# Mutating a minibinder against UreE

Our target is urease accessory protein UreE: MIRATKVHAQYRWSEPAADTVVLDFDDRHRRRMAMTGTRGLEFLLDLENAVALRGGDALVLEDNRLIEVVAAPESLIEIRGADPHHLIRVAWHLGNRHLPTQIMAKALRIRRDHVIEVMVRGLGARVIEIEAPFDPEGGAYAGGGHAHAPDNDPHDHAAHGHSSHDHGEHHHHDGHCDHDHRHDHDHGHSHAHDHK

We start from this minibinder: NKKKIVEEFLEEAMRKIEENGDLSPPFPDPEEMFKAFLKSNGVDEKEFTGEEFENTVDEYQVKRYKLLMKLKAEEEKKEQ

Folding the sequences together gives this model.
């Protein structure tokens, strides 16, 4: 199986592509993977280091043929603020939770997540569901180094619903958190993902 | 009318892909493709907001994706 061992950056190539490969966000972060192009060309992605492939990148086969990467559309939410300062604050909150976030001139985009949507609406932002390719800012260097962003903001979790009975069973710490179960404060830290 | 201009752009782009299996370079930035289309039709790109450009690029990418998946499905049937 012929190998793809190099990548030409988005729009930095001009030769005809021999085929295209359609990949969603998760599959654009592989170092080694068997792939089949849309016209049937089979090849092995075999990069020295994992990189974040983008739509418009070209994979370079060992015989110098090019395969275009096409980013598959995904279910996303687009987030809009009342003004630019508001949008910056929303982006800060998303970054604090290590979420891959696409930053646009007047909007942010993330993959759909019901819990995060509640948070974003609580910050006063509008949320619109869309289908589009996902092209977020660089993940590991943007503070999104763990694959499992901790979703346990304890106060957010512990806060609320609980006071419903007022039975004082110790009660009280239940503030108005959303339901944080599982979790993952993985200290394992996330190692930086160094793709450029 | 801006909506009609966007529809004409998308229809022409998809037709070229269907006719040619359009894998040819330069594989252009979709935003630049739309700017070139506007220029060739005598339309000033300043008539469109950044949001309208973003929406047009998204529509292009979704339609192109659907067409590529159609072509992929046709190729798999030939192997049967």
């Amino acid at each position: 199986m012929i190998r793809a061992t190099k990548v030409h950056a988005q729009y930095r190539w001009s030769e005809p592509a021999a085929d295209t490969v359609v990949l969603d966000f998760d599959d654009r972060h592989r170092r080694r993977m068997a792939m089949t192009g849309t016209r049937g060309l089979e090849f092995l992605l075999d990069l020295e280091n994992a990189v974040a492939l983008r739509g418009g990148d070209a994979l370079v086969l060992e015989d110098n043929r090019l395969i275009e990467v096409v980013a598959a559309p995904e279910s996303l939410i687009e987030i809009r603020g009342a003004d630019p300062h508001h949008l910056i604050r929303v982006a800060w909150h998303l970054g604090n939770r290590h979420l891959p976030t696409q930053i646009m001139a007047k909007a942010l985009r993330i993959r759909r997540d019901h819990v995060i949507e509640v948070m974003v609406r609580g910050l006063g932002a509008r949320v619109i569901e869309i289908e589009a390719p996902f092209d977020p800012e660089g993940g590991a260097y943007a503070g999104g180094g763990h694959a499992h962003a901790p979703d346990n903001d304890p106060h957010d979790h512990a806060a609320h619903g609980h006071s419903s009975h007022d039975h004082g069973e110790h009660h009280h710490h239940d503030g108005h958190c959303d339901h944080d179960h599982r979790h993952d404060h993985d200290h394992g830290h996330s190692h930086a993902h160094d793709h450029k | 009318n801006k909506k009609k201009i966007v529809e004409e752009f998308l229809e022409e782009a998809m037709r070229k892909i269907e006719e040619n299996g359009d894998l040819s370079p330069p594989f252009p930035d979709p935003e630049e493709m739309f700017k070139a289309f506007l220029k060739s039709n005598g339309v000033d790109e300043k008539e469109f907001t950044g949001e309208e450009f973003e929406n047009t690029v998204d529509e292009y990418q979704v339609k192109r994706y659907k067409l590529l998946m159609k072509l992929k499905a046709e190729e798999e049937k030939k192997e049967q």

Every structure and binding effect here is computed rather than measured.

## Glu51 to Gln

Following Glu51 to Gln, the target is predicted to be bound about as well as by the starting design. In the binder's third helix, the neutral amide trades a salt bridge with target Arg80 for a hydrogen bond to the backbone of target Lys106, which may compensate. The start remains the running best.

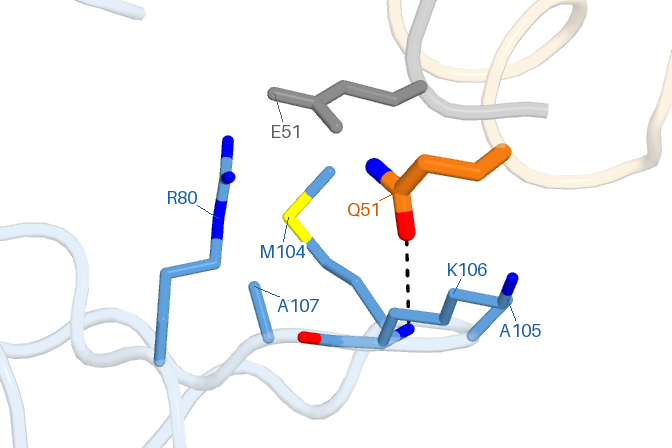
Glu51 to Gln, old side chain gray and new orange, with target residues including Arg80 and Lys106 in blue. Only one of the repeated predictions is pictured each time, with dashes for its possible hydrogen bonds; the text follows the consensus of the predictions, so the two can differ.

## Glu75 to Arg

Against the running best, the Glu75 to Arg variant ranks far higher for predicted binding. This third-helix position still rests against target Arg39, but now hydrogen-bonds to the backbone of target Thr38, while binder Asp22 gains a salt bridge with Arg39. These gains plausibly outweigh bringing two positive charges together. We carry Arg75 forward.

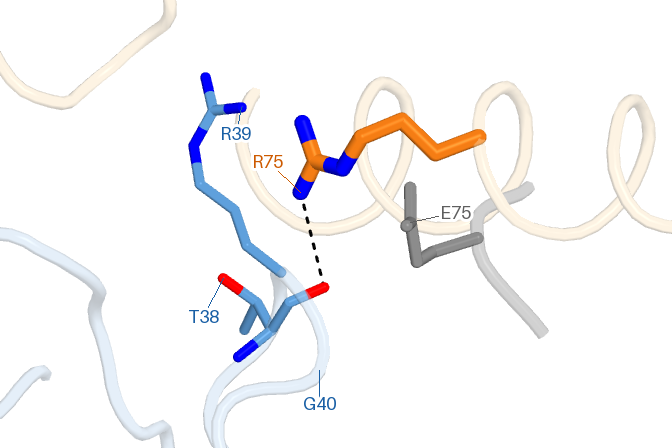
Glu75 to Arg, with target Thr38, Arg39 and Gly40.

## Asp58 to Arg and Leu68 to Tyr

Once Asp58 to Arg and Leu68 to Tyr are in the third helix, predicted affinity is far lower. Asp58 pairs with target Arg109 and Leu68 touches target Val70, but the variant cannot be placed reliably. Charge repulsion and crowding are both possible, and this step cannot separate them. We keep neither mutation.

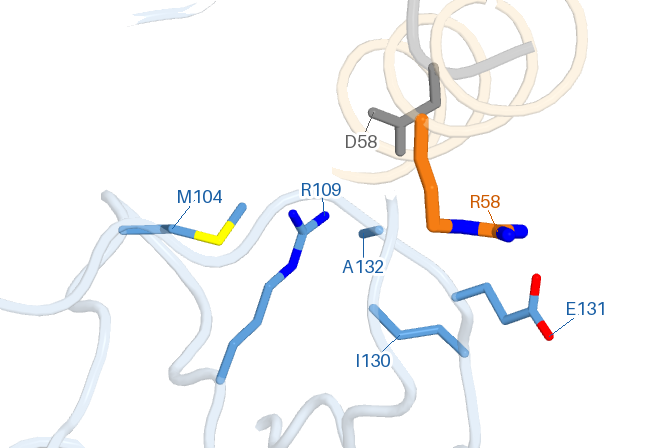
Asp58 to Arg, with target Met104, Arg109 and Glu131.

## Phe27 to Lys and Asp29 to Phe

Modeling suggests that, with Phe27 to Lys and Asp29 to Phe, the binder roughly retains its affinity. Both loop positions loosen their contacts: position 27 now only grazes target Glu68, and position 29 leaves target Tyr11. New contacts from neighboring binder prolines may make up the difference. The running best stands.

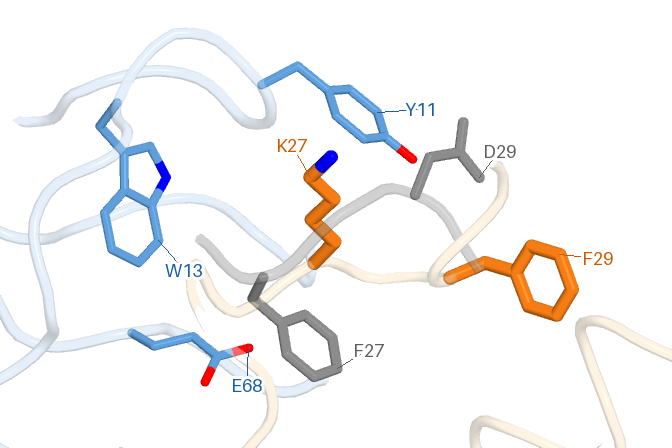
Phe27 to Lys and Asp29 to Phe, with target Tyr11, Trp13 and Glu68.

## Leu23 to Arg

The Leu23 to Arg variant: no real gain or loss predicted. This loop residue gives up packing against target Ala18, Asp19 and Arg39, and puts a positive charge near that arginine. A new hydrogen bond from binder Ser24 to target Glu68 may offset the cost. Leucine stays.

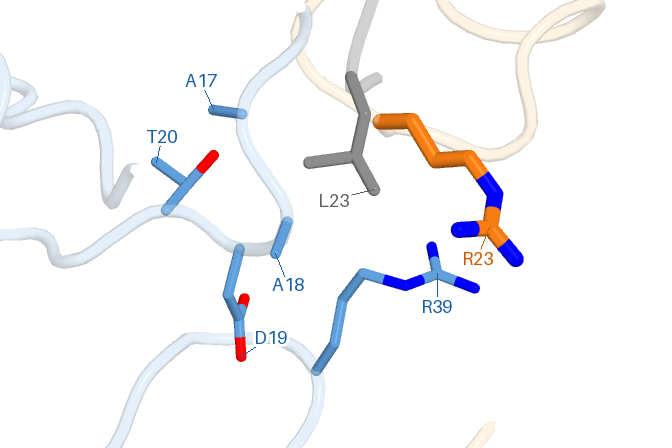
Leu23 to Arg, with target Ala18, Asp19 and Arg39.

## Leu68 to Phe and Arg75 to Lys

With Leu68 to Phe and Arg75 to Lys, we note far weaker predicted binding than for the running best. No dependable bound structure emerges. The ring may crowd the site at target Val70, and lysine may miss arginine's bond to target Thr38, but we cannot apportion the blame. Both are dropped.

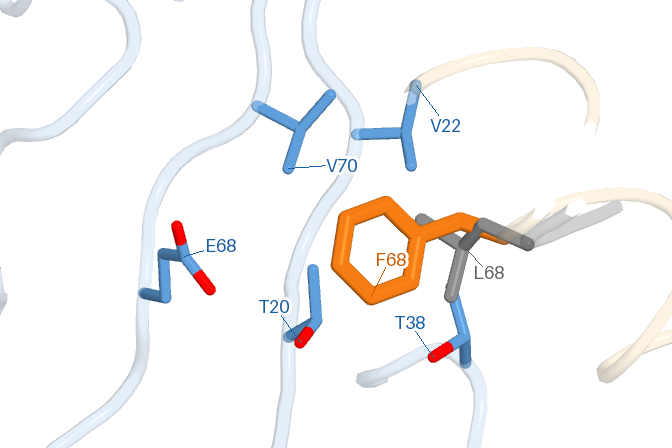
Leu68 to Phe, with target Thr20, Val22 and Val70.

## Arg64 to Tyr

Following Arg64 to Tyr, the target is expected to be bound about as well as by the running best. This third-helix residue swaps a salt bridge with target Glu68 for a hydrogen bond, and lies against both Glu68 and target Val70. That looks like an even trade, and we keep arginine.

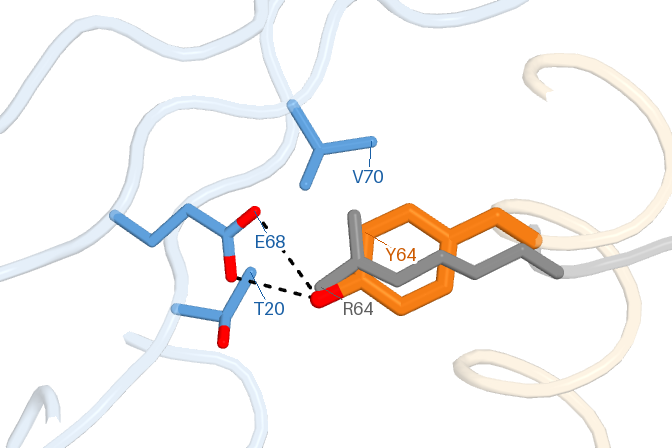
Arg64 to Tyr, with target Thr20, Glu68 and Val70.

## Asp58 to Ser

Compared with the running best, Asp58 to Ser ranks about equally for computed binding. The salt bridge to target Arg109 becomes a hydrogen bond, and the binder's loop adds contacts elsewhere. A negative charge here therefore seems dispensable, though we retain aspartate.

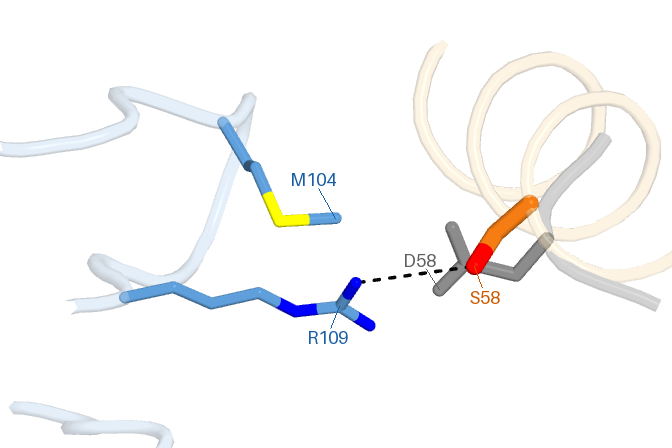
Asp58 to Ser, with target Met104 and Arg109.

## Glu51 to Gln, alongside Arg75

Once Glu51 to Gln is in the design carrying Arg75, predicted affinity is essentially unchanged. The bridge to target Arg80 goes again, and this time glutamine merely brushes target Met104, Ala105 and Lys106. That suggests the bridge contributes little. The running best stands.

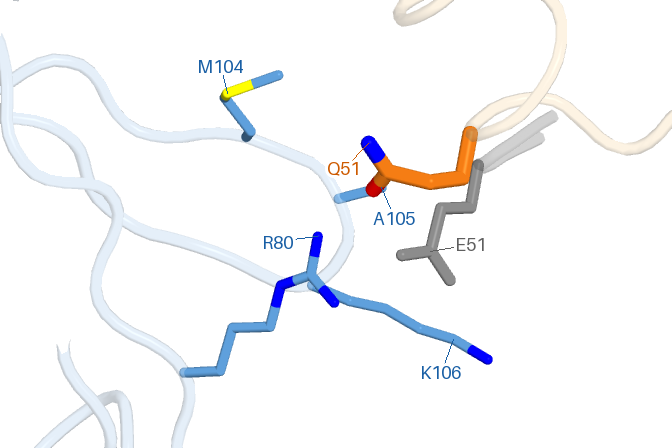
Glu51 to Gln, with target Arg80, Met104, Ala105 and Lys106.

## Arg64 to Met

Modeling suggests that, upon Arg64 to Met, the binder loses much of its affinity, and its placement becomes uncertain. Arginine and tyrosine can both donate a hydrogen bond to target Glu68, whereas methionine's side chain cannot. We can infer that this carboxylate wants a polar partner. Arg64 stays.

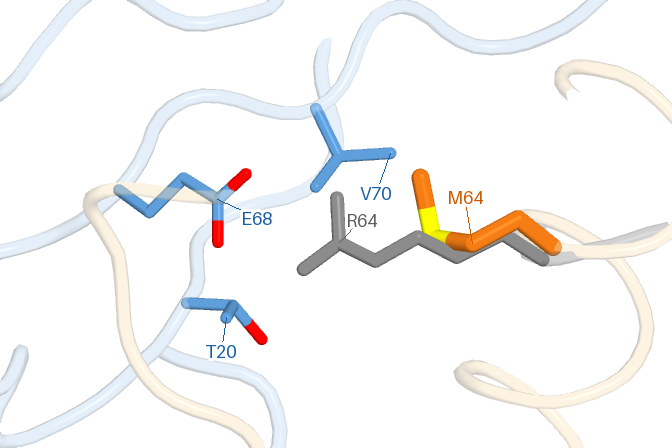
Arg64 to Met, overlaid on the earlier design's pose, with target Thr20, Glu68 and Val70.

## Asp22 to Gly

The Asp22 to Gly variant: a keeper, predicted to bind better. This loop position loses its salt bridge with target Arg39 and only skims target Thr20. However, binder Ser24 gains a hydrogen bond to target Glu68, while binder Phe27 and Pro28 settle against target Ser14 and Tyr11, respectively. Glycine's backbone freedom may let the loop seat better. This becomes the running best.

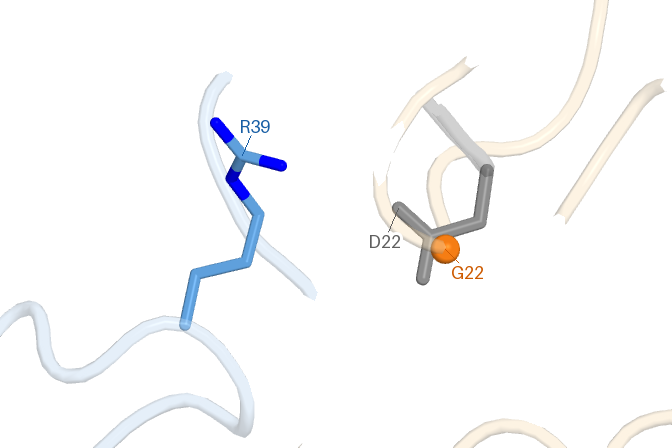
Asp22 to Gly, with target Arg39.

## Lys4 to Glu

For Lys4 to Glu, we note predicted binding about as tight as the running best's. Neither residue, in the binder's first helix, makes lasting contact with the target, which probably explains why reversing the charge matters so little. Lysine stays.

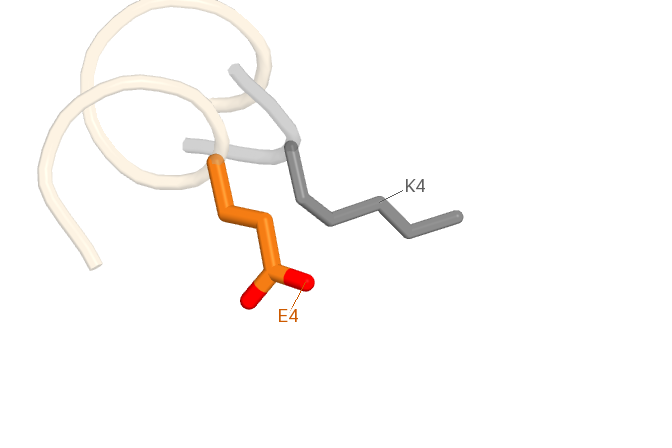
Lys4 to Glu, with no target residue close enough to draw.

## Leu68 to Tyr

Following Leu68 to Tyr alone, the target is predicted to be bound far worse than by the running best. The ring meets target Val22 and Thr38 instead of Val70. Along the same helix, binder Gln61, Val62 and Met69 lose target Pro133, Pro73 and Val22, respectively. The extra bulk may dislodge the helix, which would also fit both earlier steps with a ring here. We keep leucine.

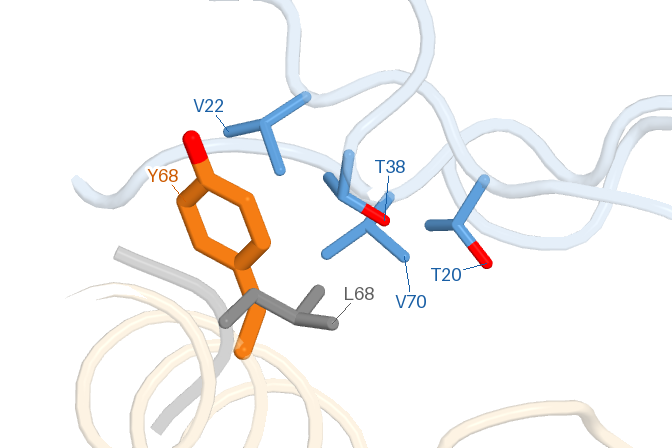
Leu68 to Tyr, with target Val22, Thr38 and Val70.

## Leu23 to Tyr

Set against the running best, Leu23 to Tyr ranks lower for predicted binding. Tyrosine preserves leucine's contacts with target Asp19 and Arg39, and adds hydrogen bonds to Arg39 and the backbone of target Ala18. Those local contacts don't explain the decline, but binder Pro28 leaves target Tyr11 and Trp13, so the cost may lie farther along the loop. Leucine stays.

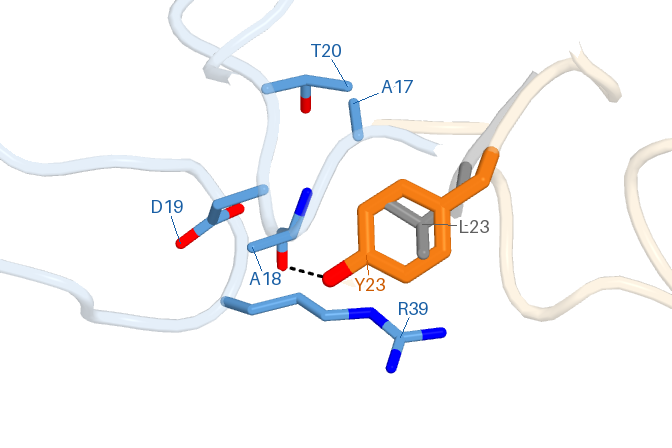
Leu23 to Tyr, with target Ala18, Asp19 and Arg39.

## Leu68 to Asp

With Leu68 to Asp in the sequence, expected affinity is about the same. Aspartate still touches target Val70, reaches target Val22 and hydrogen-bonds to target Thr20. Taken with the aromatic variants, this suggests size matters more here than hydrophobicity. The running best stands.

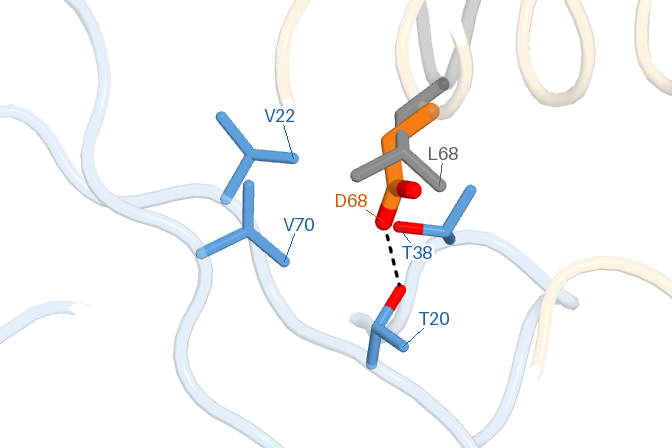
Leu68 to Asp, with target Thr20, Val22 and Val70.

## Asp58 to Glu and Tyr65 to Phe

Modeling suggests that, with Asp58 to Glu and Tyr65 to Phe, the binder gains affinity. Both third-helix positions keep their target partners: Arg109 for glutamate, and Val22, Ala72 and Pro73 for the ring. Nearby, binder Val62 shifts from target Pro73 to Pro133. A longer acid may reach more comfortably, and removing the hydroxyl may suit a nonpolar patch, but this step isolates neither effect. We keep both.

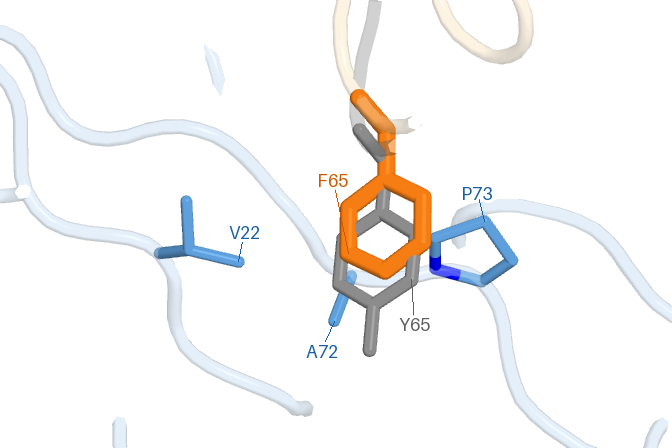
Tyr65 to Phe, with target Val22, Ala72 and Pro73.

## Asp22 to Gly, Asp58 to Glu, Tyr65 to Phe and Glu75 to Arg together

The overall best carries these four mutations. It has a confidently modeled interface and ranks far above the start for predicted binding.

Here is its sequence: NKKKIVEEFLEEAMRKIEENGGLSPPFPDPEEMFKAFLKSNGVDEKEFTGEEFENTVEEYQVKRFKLLMKLKAEREKKEQ

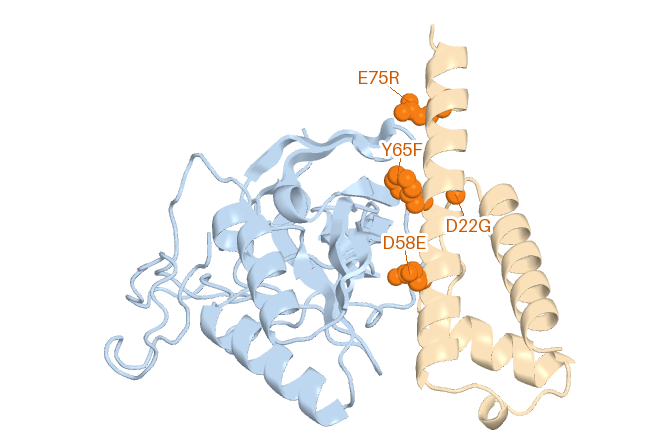
The whole final complex, target pale blue and binder pale orange, with side chains that differ from the start as orange spheres.

So what does UreE want from a binder? Along the third helix, the predictions favor arginine at 75, reaching the backbone of target Thr38, and a hydrogen-bond donor at 64 for target Glu68. They favor a compact residue at 68, and an acidic or small polar one at 58, facing target Arg109. Phenylalanine at 65, on the nonpolar patch, is favored jointly with glutamate at 58. In the binder's loop, they favor glycine at 22 and accept leucine or arginine at 23.

The predictions argue against methionine at binder position 64, aromatic bulk at 68 and tyrosine at 23, where richer local contacts come with losses elsewhere in the interface.